User: The target is a BrnT family toxin from Coriobacteriales.

Target sequence: MKEDYEFEWDSEKAKTNSHKHGISFPEAETIWDDPQALEVHLVSDPEDRWAIIGRTAKDCYLTAIFTWRDSRIRIISARKSTKKEIDSYEKYQ

Starting nanobody: QVQLVESGGGLVQAGGSLKVSCAASGRTVDDLDMAWFRQAPGKEREFVSGIYFFGDTDYADSVKGRFTISRDNTKNTVSLQMDSLKPEDTAVYYCAAREPQRTGGGVPVPFDYWGQGTQVTVSS

A model of the two together, with the target as the first chain:
């Protein structure tokens, strides 16, 4: 059974992200359903952040930057994964 | 074990440029998360820039647009090109590394390997 995550985001950042990257945050939520997703810690200053590299429900590779707010995932940005990110996703299985 | 040795520090006038380098041994730099930290006298060590095993880079707000991190897998080095230097960039610059870890549940990962540092001094 896939985990049931709760998501949040700033509505203005979601609009900016969609304009800049063509990716909606609701689409990015589906990365967390990818059992092969690669989640890694980013250097924290001032707030801990994480990257997740994975496939969406539409079978596209996306990279999302997020943080935790209690038990909720706060999406900060989402974009198409780079070739290096995809290579890493495949390598670190 | 990973050993890190910094080089390239020195004295430079404000507005100038300097490149610091970190030679790694024991592991290939593209298999680690690598970062630069700095520490000025009387201040806490602070993050400057990082390059993650998956290729992405990160920068502290105070250095964005002026500093560029890169790695050279042939020489097994990570470098920090520092342009438009300011007196407040004066610090000992430390190279740091950590093992990449798949994470979950929001657990931060510290840096475990540190170099001895190289001094960068920017005069007015």
């Amino acid at each position: 059974m896939k985990e049931d995550y709760e998501f949040e985001w700033d509505s203005e950042k979601a609009k900016t992200n969609s304009h800049k990257h063509g990716i909606s945050f609701p689409e990015a939520e589906t990365i967390w359903d990818d059992p092969q997703a690669l989640e890694v810690h980013l250097v924290s200053d001032p707030e801990d952040r994480w990257a997740i590299i994975g496939r969406t429900a539409k079978d596209c590779y996306l990279t999302a930057i997020f943080t935790w707010r209690d038990s909720r995932i706060r999406i900060i940005s989402a974009r198409k994964s780079t070739k290096k990110e995809i290579d890493s996703y495949e390598k670190y299985q | 074990q990973v050993q890190l040795v910094e080089s390239g520090g020195g004295l430079v006038q404000a507005g100038g440029s300097l490149k610091v380098s970190c030679a790694a041994s024991g592991r290939t730099v593209d298999d680690l998360d690598m970062a630069w930290f700095r520490q000025a006298p009387g201040k806490e060590r602070e993050f400057v820039s990082g390059i993650y095993f998956f290729g992405d880079t990160d920068y502290a707000d105070s250095v964005k647009g002026r500093f560029t991190i890169s790695r050279d897998n042939t020489k097994n080095t990570v470098s920090l090109q520092m342009d438009s230097l300011k007196p407040e960039d004066t610090a000992v610059y430390y190279c740091a590394a950590r093992e990449p870890q798949r994470t979950g549940g929001g657990v931060p990962v510290p840096f475990d390997y540190w170099g001895q540092g190289t001094q960068v001094t920017v005069s007015s």

Model: All structures and outcomes here are computed, not measured.

User: What happens with histidine in place of the binder's Arg98 and lysine in place of Gly106, numbering sequentially along the chain?

Model: Both lie in CDR3. Arg98 hydrogen-bonds to the backbone and side chain of target His41, while Gly106 grazes target Trp50 and Trp68. Computed binding goes down sharply, and the mutant cannot be placed reliably. Histidine may lack arginine's reach, or lysine may crowd the loop.

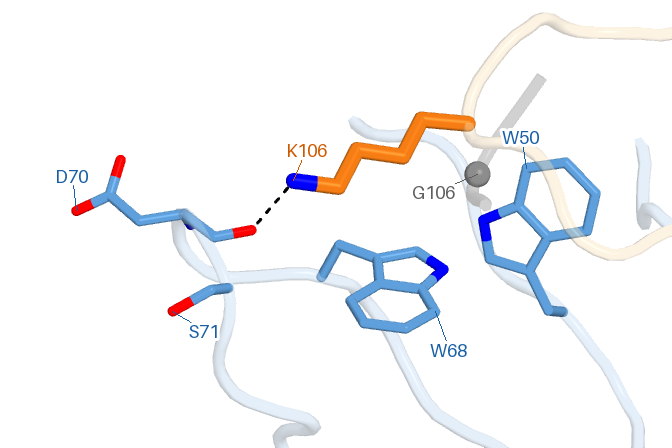
Lysine in place of Gly106 near target Trp50 and Trp68, with the old side chain gray, the new one orange and target residues blue. Here and below, any dashes link polar atoms that lie close in one sampled model; a bond that most other predictions lack is treated as absent in the text.

User: And leucine in place of Val109?

Model: This CDR3 valine rests against target His41 and hydrogen-bonds to it through its own backbone. The change is expected to reduce affinity. The bond survives but the packing goes, suggesting that the shorter side chain fits better.

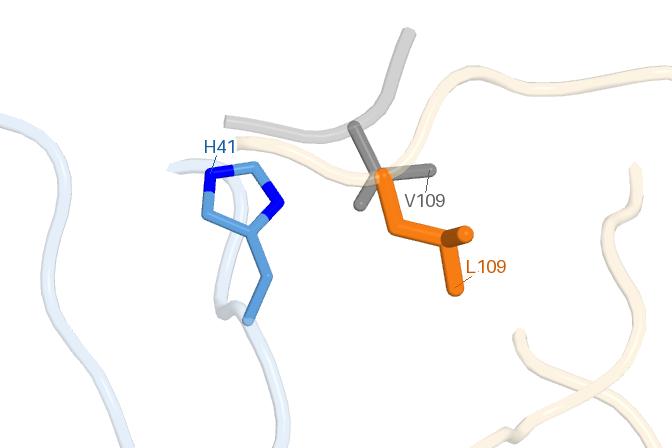
Leucine in place of Val109, beside target His41.

User: What about glutamate in place of Thr103 and tyrosine in place of Pro108?

Model: In CDR3, Thr103 hydrogen-bonds to the backbone of target Glu39, and Pro108 lies against target His41 and Asp48. The mutant is a much poorer predicted binder, with no dependable pose. An acid beside Glu39 could be repelled, though tyrosine may also contribute.

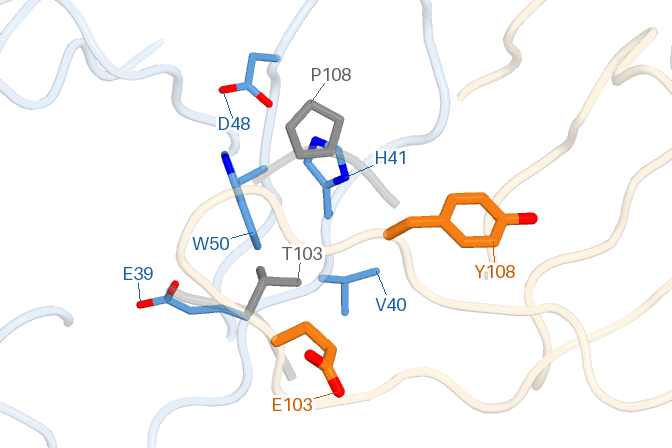
Glutamate in place of Thr103 and tyrosine in place of Pro108, near target Glu39, His41 and Asp48.

User: Leucine in place of Asp58, with arginine in place of Pro108?

Model: Asp58, in CDR2, forms a salt bridge with target Arg49, and Pro108 touches target His41 and Asp48. Computed binding goes up substantially, making this the working design. Leu58 packs against target Leu42 and Val43, while Arg108 keeps proline's contacts and adds a salt bridge to Asp48. Framework Phe47 also gains contact with target Asp45. Hydrophobic burial and charge pairing could both help, but their shares are unknown.

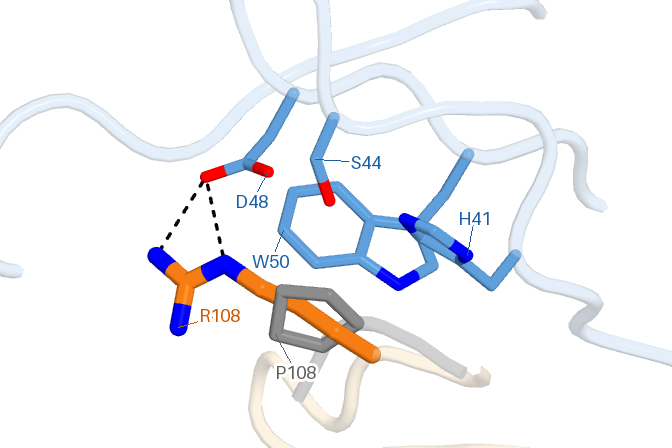
Arginine in place of Pro108, near target His41 and Asp48.

User: How does proline in place of Arg98 fare?

Model: Arg98 now bonds to the target's His41 side chain and the backbone of His41 and Leu42. Proline is predicted to destabilize the complex severely, leaving its arrangement uncertain. It cannot donate hydrogen bonds and may distort the loop, so arginine looks like an anchor.

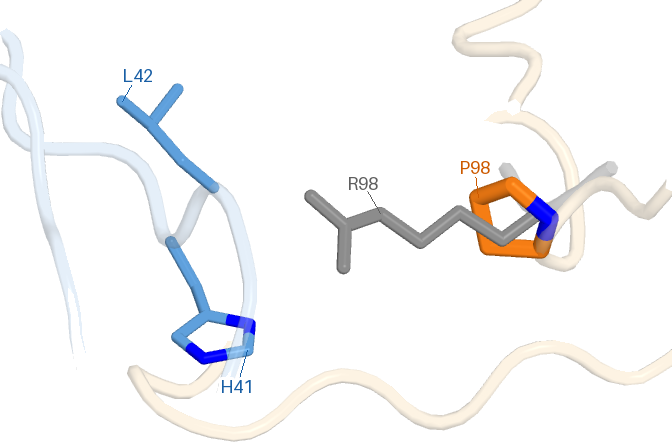
Proline in place of Arg98, laid onto the earlier design's pose beside target His41 and Leu42.

User: Aspartate in place of Tyr52, plus serine in place of Gly106?

Model: Tyr52, in CDR2, packs against target Leu42 and bonds to its backbone; Gly106 brushes target Glu39, Trp50 and Trp68. The pair is computed to be highly unfavorable, and no trustworthy pose emerges. A short, charged side chain probably covers Leu42 poorly, although serine may share the blame.

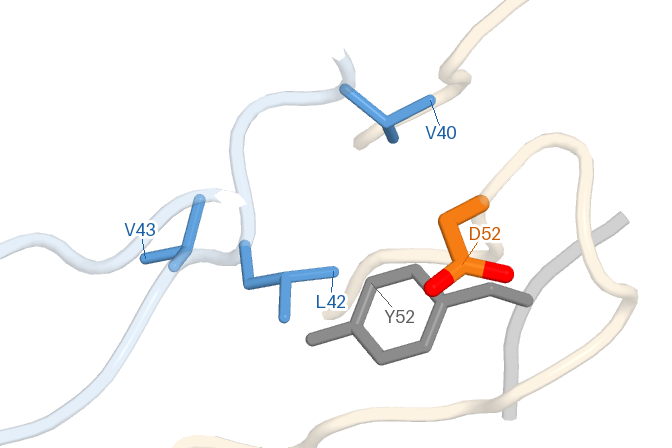
Aspartate in place of Tyr52, near target Val40, Leu42 and Val43.

User: Alanine in place of Arg98 and isoleucine in place of Thr103?

Model: Between them, the old residues hydrogen-bond along the target strand at Glu39, His41 and Leu42. Computed binding drops steeply, and the binder's position is unclear. Neither new side chain can hydrogen-bond, which plausibly loosens the hold on that strand.

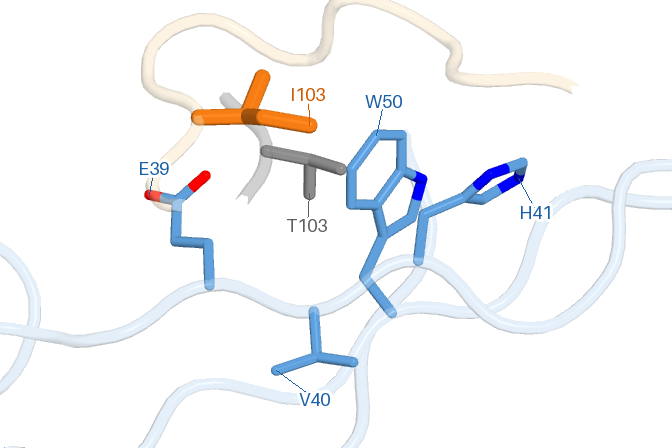
Isoleucine in place of Thr103, near target Glu39 and His41.

User: What about just valine in place of Gly106?

Model: The glycine only skims target Glu39, Trp50 and Trp68. This mutant is a poorer predicted binder. Valine just brushes Trp50, and although binder Gly105 gains a backbone hydrogen bond to Glu39, binder Val107 loses one to Trp50. The loop may need glycine's flexibility to lie properly.

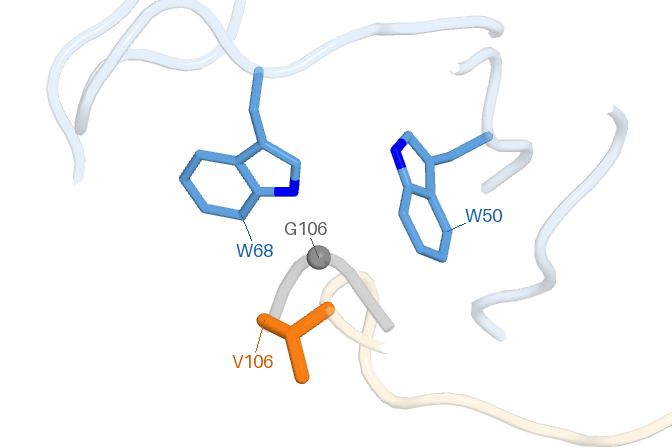
Valine in place of Gly106, near target Trp50 and Trp68.

User: And next door, alanine in place of Gly105?

Model: Gly105 makes faint contact with target Glu39 and Trp68. Alanine is computed to be unfavorable. It does pack against Trp68, so the contacts don't explain the loss; restricting the backbone is one possibility.

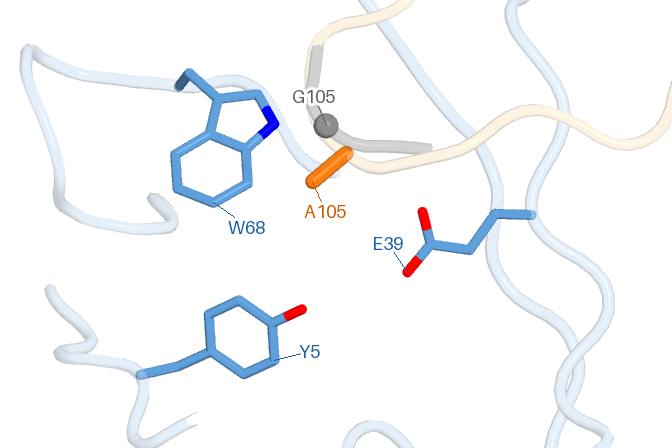
Alanine in place of Gly105, near target Glu39 and Trp68.

User: Glutamate in place of Gly55, with isoleucine in place of Pro100?

Model: Gly55, in CDR2, grazes target Lys84, and Pro100, in CDR3, grazes target Tyr92. Together the changes are expected to reduce affinity. Ile100 packs on Tyr92, but Glu55 finds no lasting partner, and binder Phe47 loses its hold on target Asp45. Replacing glycine and proline may reshape the loops.

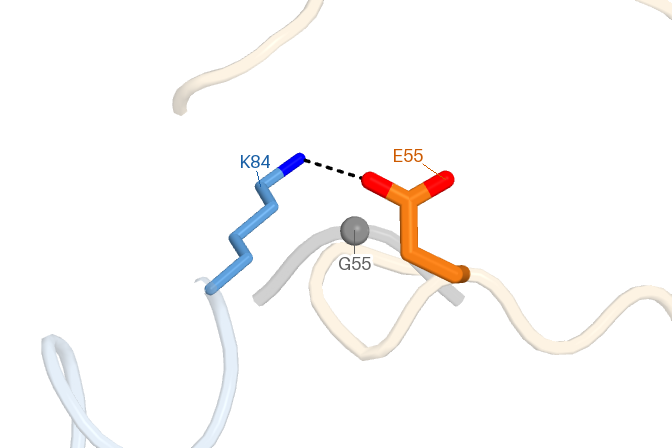
Glutamate in place of Gly55, near target Lys84.

User: Tryptophan in place of Phe53 and leucine in place of Pro100?

Model: Phe53, in CDR2, sits against target Val40 and Tyr92, and Pro100 lightly touches Tyr92. Computed binding falls a long way. Trp53 keeps those contacts and adds target Leu38 and Ser88, while Leu100 still only grazes Tyr92. The contacts offer no clear explanation.

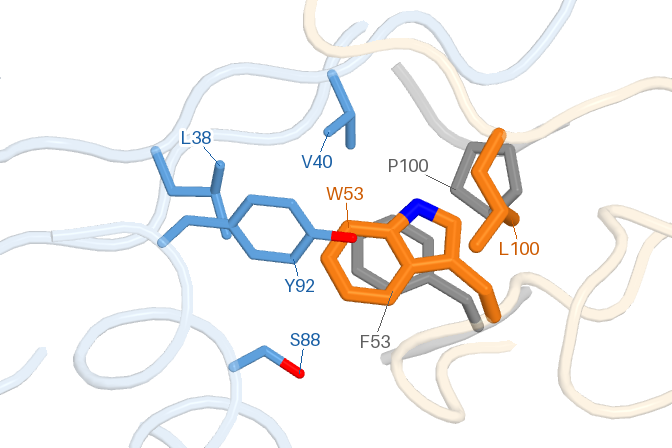
Tryptophan in place of Phe53 and leucine in place of Pro100, with target Leu38, Val40, Ser88 and Tyr92.

User: Alanine in place of Phe53 and tryptophan in place of Gly106?

Model: Phe53 covers target Val40 and Tyr92, while Gly106 skims target Glu39, Trp50 and Trp68. These changes are predicted to destabilize the complex greatly, and no reliable pose is found. Alanine could leave a hydrophobic gap, and tryptophan could overcrowd CDR3.

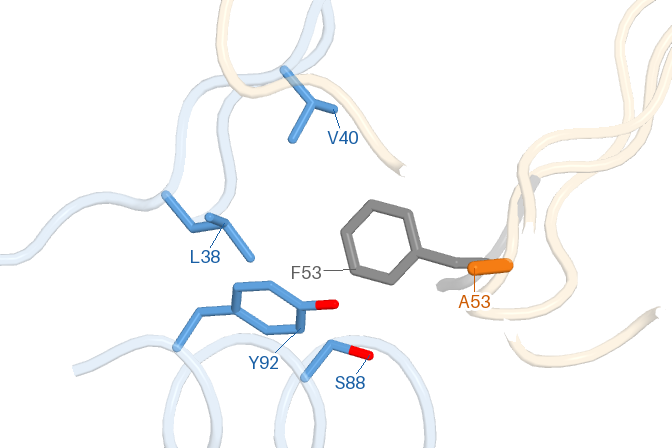
Alanine in place of Phe53, laid onto the earlier design's pose near target Val40 and Tyr92.

User: Isoleucine in place of Phe54, with proline in place of Glu99?

Model: Phe54, in CDR2, contacts target Val40, Leu42, Ala51 and Ile53; Glu99, in CDR3, has no persistent target partner. The mutant is a better predicted binder and becomes the working design. Ile54 packs against target Ile53 and Ser88, and binder Asp31 and Pro100 both engage target Tyr92. Pro99 makes no steady contact but may stiffen the loop. Either change could be responsible.

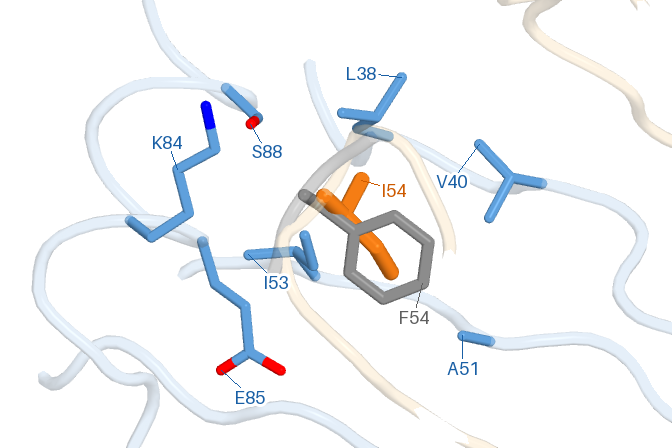
Isoleucine in place of Phe54, near target Val40, Ile53 and Ser88.

User: Tryptophan in place of Tyr52 and tyrosine in place of Phe111?

Model: Tyr52 packs on target Leu42 and bonds to its backbone, while Phe111, in CDR3, just reaches that leucine. The pair is expected to reduce affinity greatly. Both new residues bond to Leu42's backbone, but binder Leu58 loses target Val43 and binder Val109 stops packing on target His41. The extra bulk may displace these neighbors.

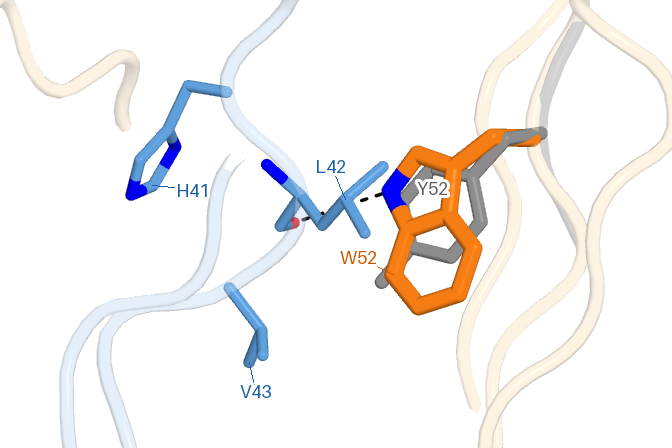
Tryptophan in place of Tyr52, near target His41, Leu42 and Val43.

User: What does leucine in place of Asp56 do?

Model: This CDR2 aspartate forms a salt bridge with target Arg79 but also lies near the like-charged target Glu85. Computed binding goes up, and the mutant becomes the working design. Leu56 packs against target Leu42 and Ile65, and binder Leu58 regains a contact with Leu42 that the previous working design lacks. Covering hydrophobic surface and relieving repulsion apparently outweigh the salt bridge.

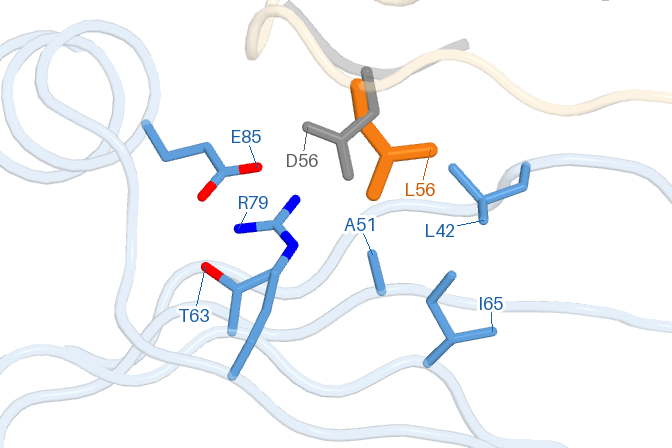
Leucine in place of Asp56, near target Leu42, Ile65, Arg79 and Glu85.

User: Tyrosine in place of Phe53 and leucine in place of Gly106?

Model: Phe53 still rests on target Val40 and Tyr92, with Gly106 brushing target Glu39, Trp50 and Trp68. The combination is computed to be unfavorable. Tyr53 keeps the same partners and Leu106 packs on Trp68, but binder Gly104 loses its bond to Glu39 and binder Val109 its packing on target His41. That suggests a disturbed CDR3, though tyrosine may contribute.

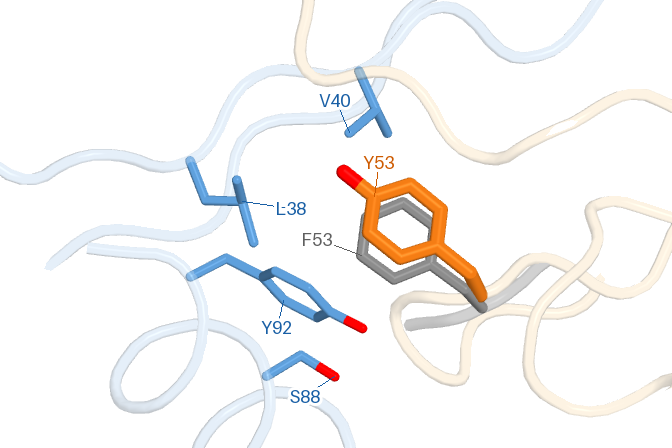
Tyrosine in place of Phe53, near target Val40 and Tyr92.

User: And leucine in place of Ile54?

Model: In the working design, Ile54 touches target Val40, Ile53 and Ser88. Leucine makes a far poorer predicted binder. It keeps Ile53 but trades the other two for target Glu85, and binder Leu56 loses target Leu42. The two side chains are isomers, so branching and shape probably matter more than hydrophobicity alone.

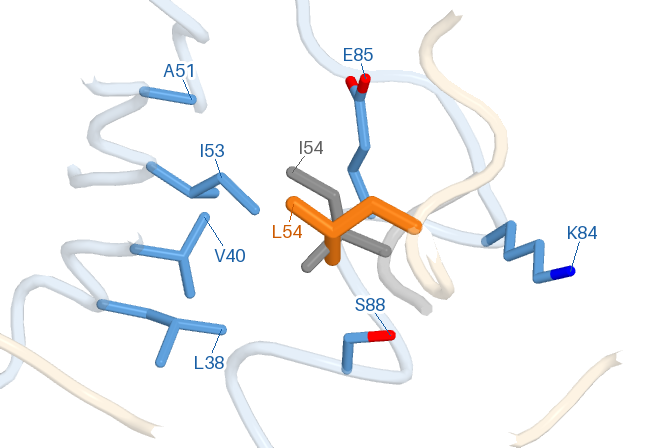
Leucine in place of Ile54, near target Val40, Ile53, Glu85 and Ser88.

User: Lysine in place of Gly55 and tyrosine in place of Arg108?

Model: Gly55 skims target Lys84, while Arg108 lies against target His41 and forms a salt bridge with target Asp48. Computed binding goes down sharply. Lys55 presses against the like-charged Lys84, Tyr108 keeps only His41, and binder Leu56 loses target Ile65. Repulsion and the missing salt bridge are both plausible causes.

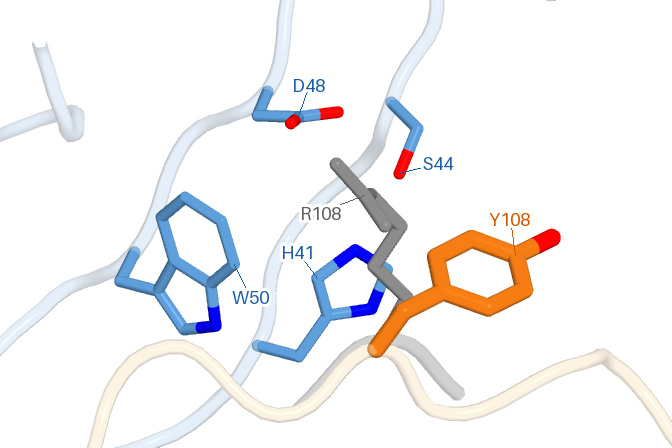
Tyrosine in place of Arg108, near target His41 and Asp48.

User: Which design comes out best overall?

Model: It is the one carrying Ile54, Leu56, Leu58, Pro99 and Arg108, a much better predicted binder than the start, with a confidently modelled interface.

Its sequence is: QVQLVESGGGLVQAGGSLKVSCAASGRTVDDLDMAWFRQAPGKEREFVSGIYFIGLTLYADSVKGRFTISRDNTKNTVSLQMDSLKPEDTAVYYCAARPPQRTGGGVRVPFDYWGQGTQVTVSS

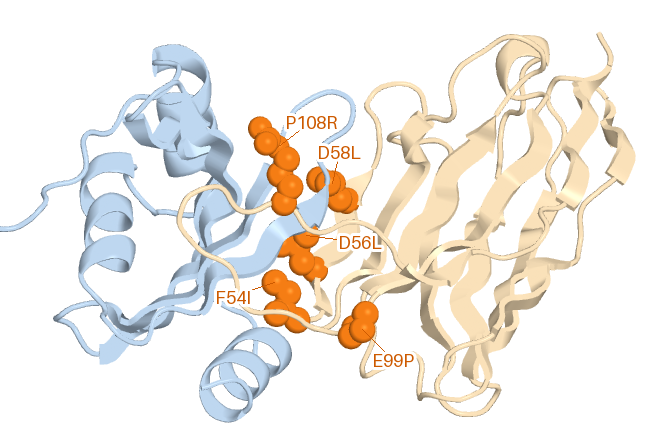
The whole final complex, with the target pale blue, the binder pale orange and side chains that differ from the start as orange spheres.

User: What does this target want from a binder?

Model: The predictions favor a CDR3 that hydrogen-bonds along the target strand from Glu39 to Leu42, using binder Arg98, Thr103 and the backbone of Val109. They favor valine over leucine at binder position 109, and the best design pairs its Arg108 with target Asp48.

In CDR2, they favor well-fitted hydrophobic side chains: Tyr52, Leu56 and Leu58 around target Leu42, Phe53 against target Val40 and Tyr92, and isoleucine over leucine at position 54, against target Ile53. Of the changes kept, only Leu56 shows its predicted benefit alone; the others come in pairs.

The predictions argue against replacing binder Arg98, Gly105 or Gly106. Mutants with tryptophan at binder position 52 or 53, a charge at 55, or tyrosine at 108 also fare worse, though always alongside another change. Added contacts are often not enough, especially when they cost existing ones nearby.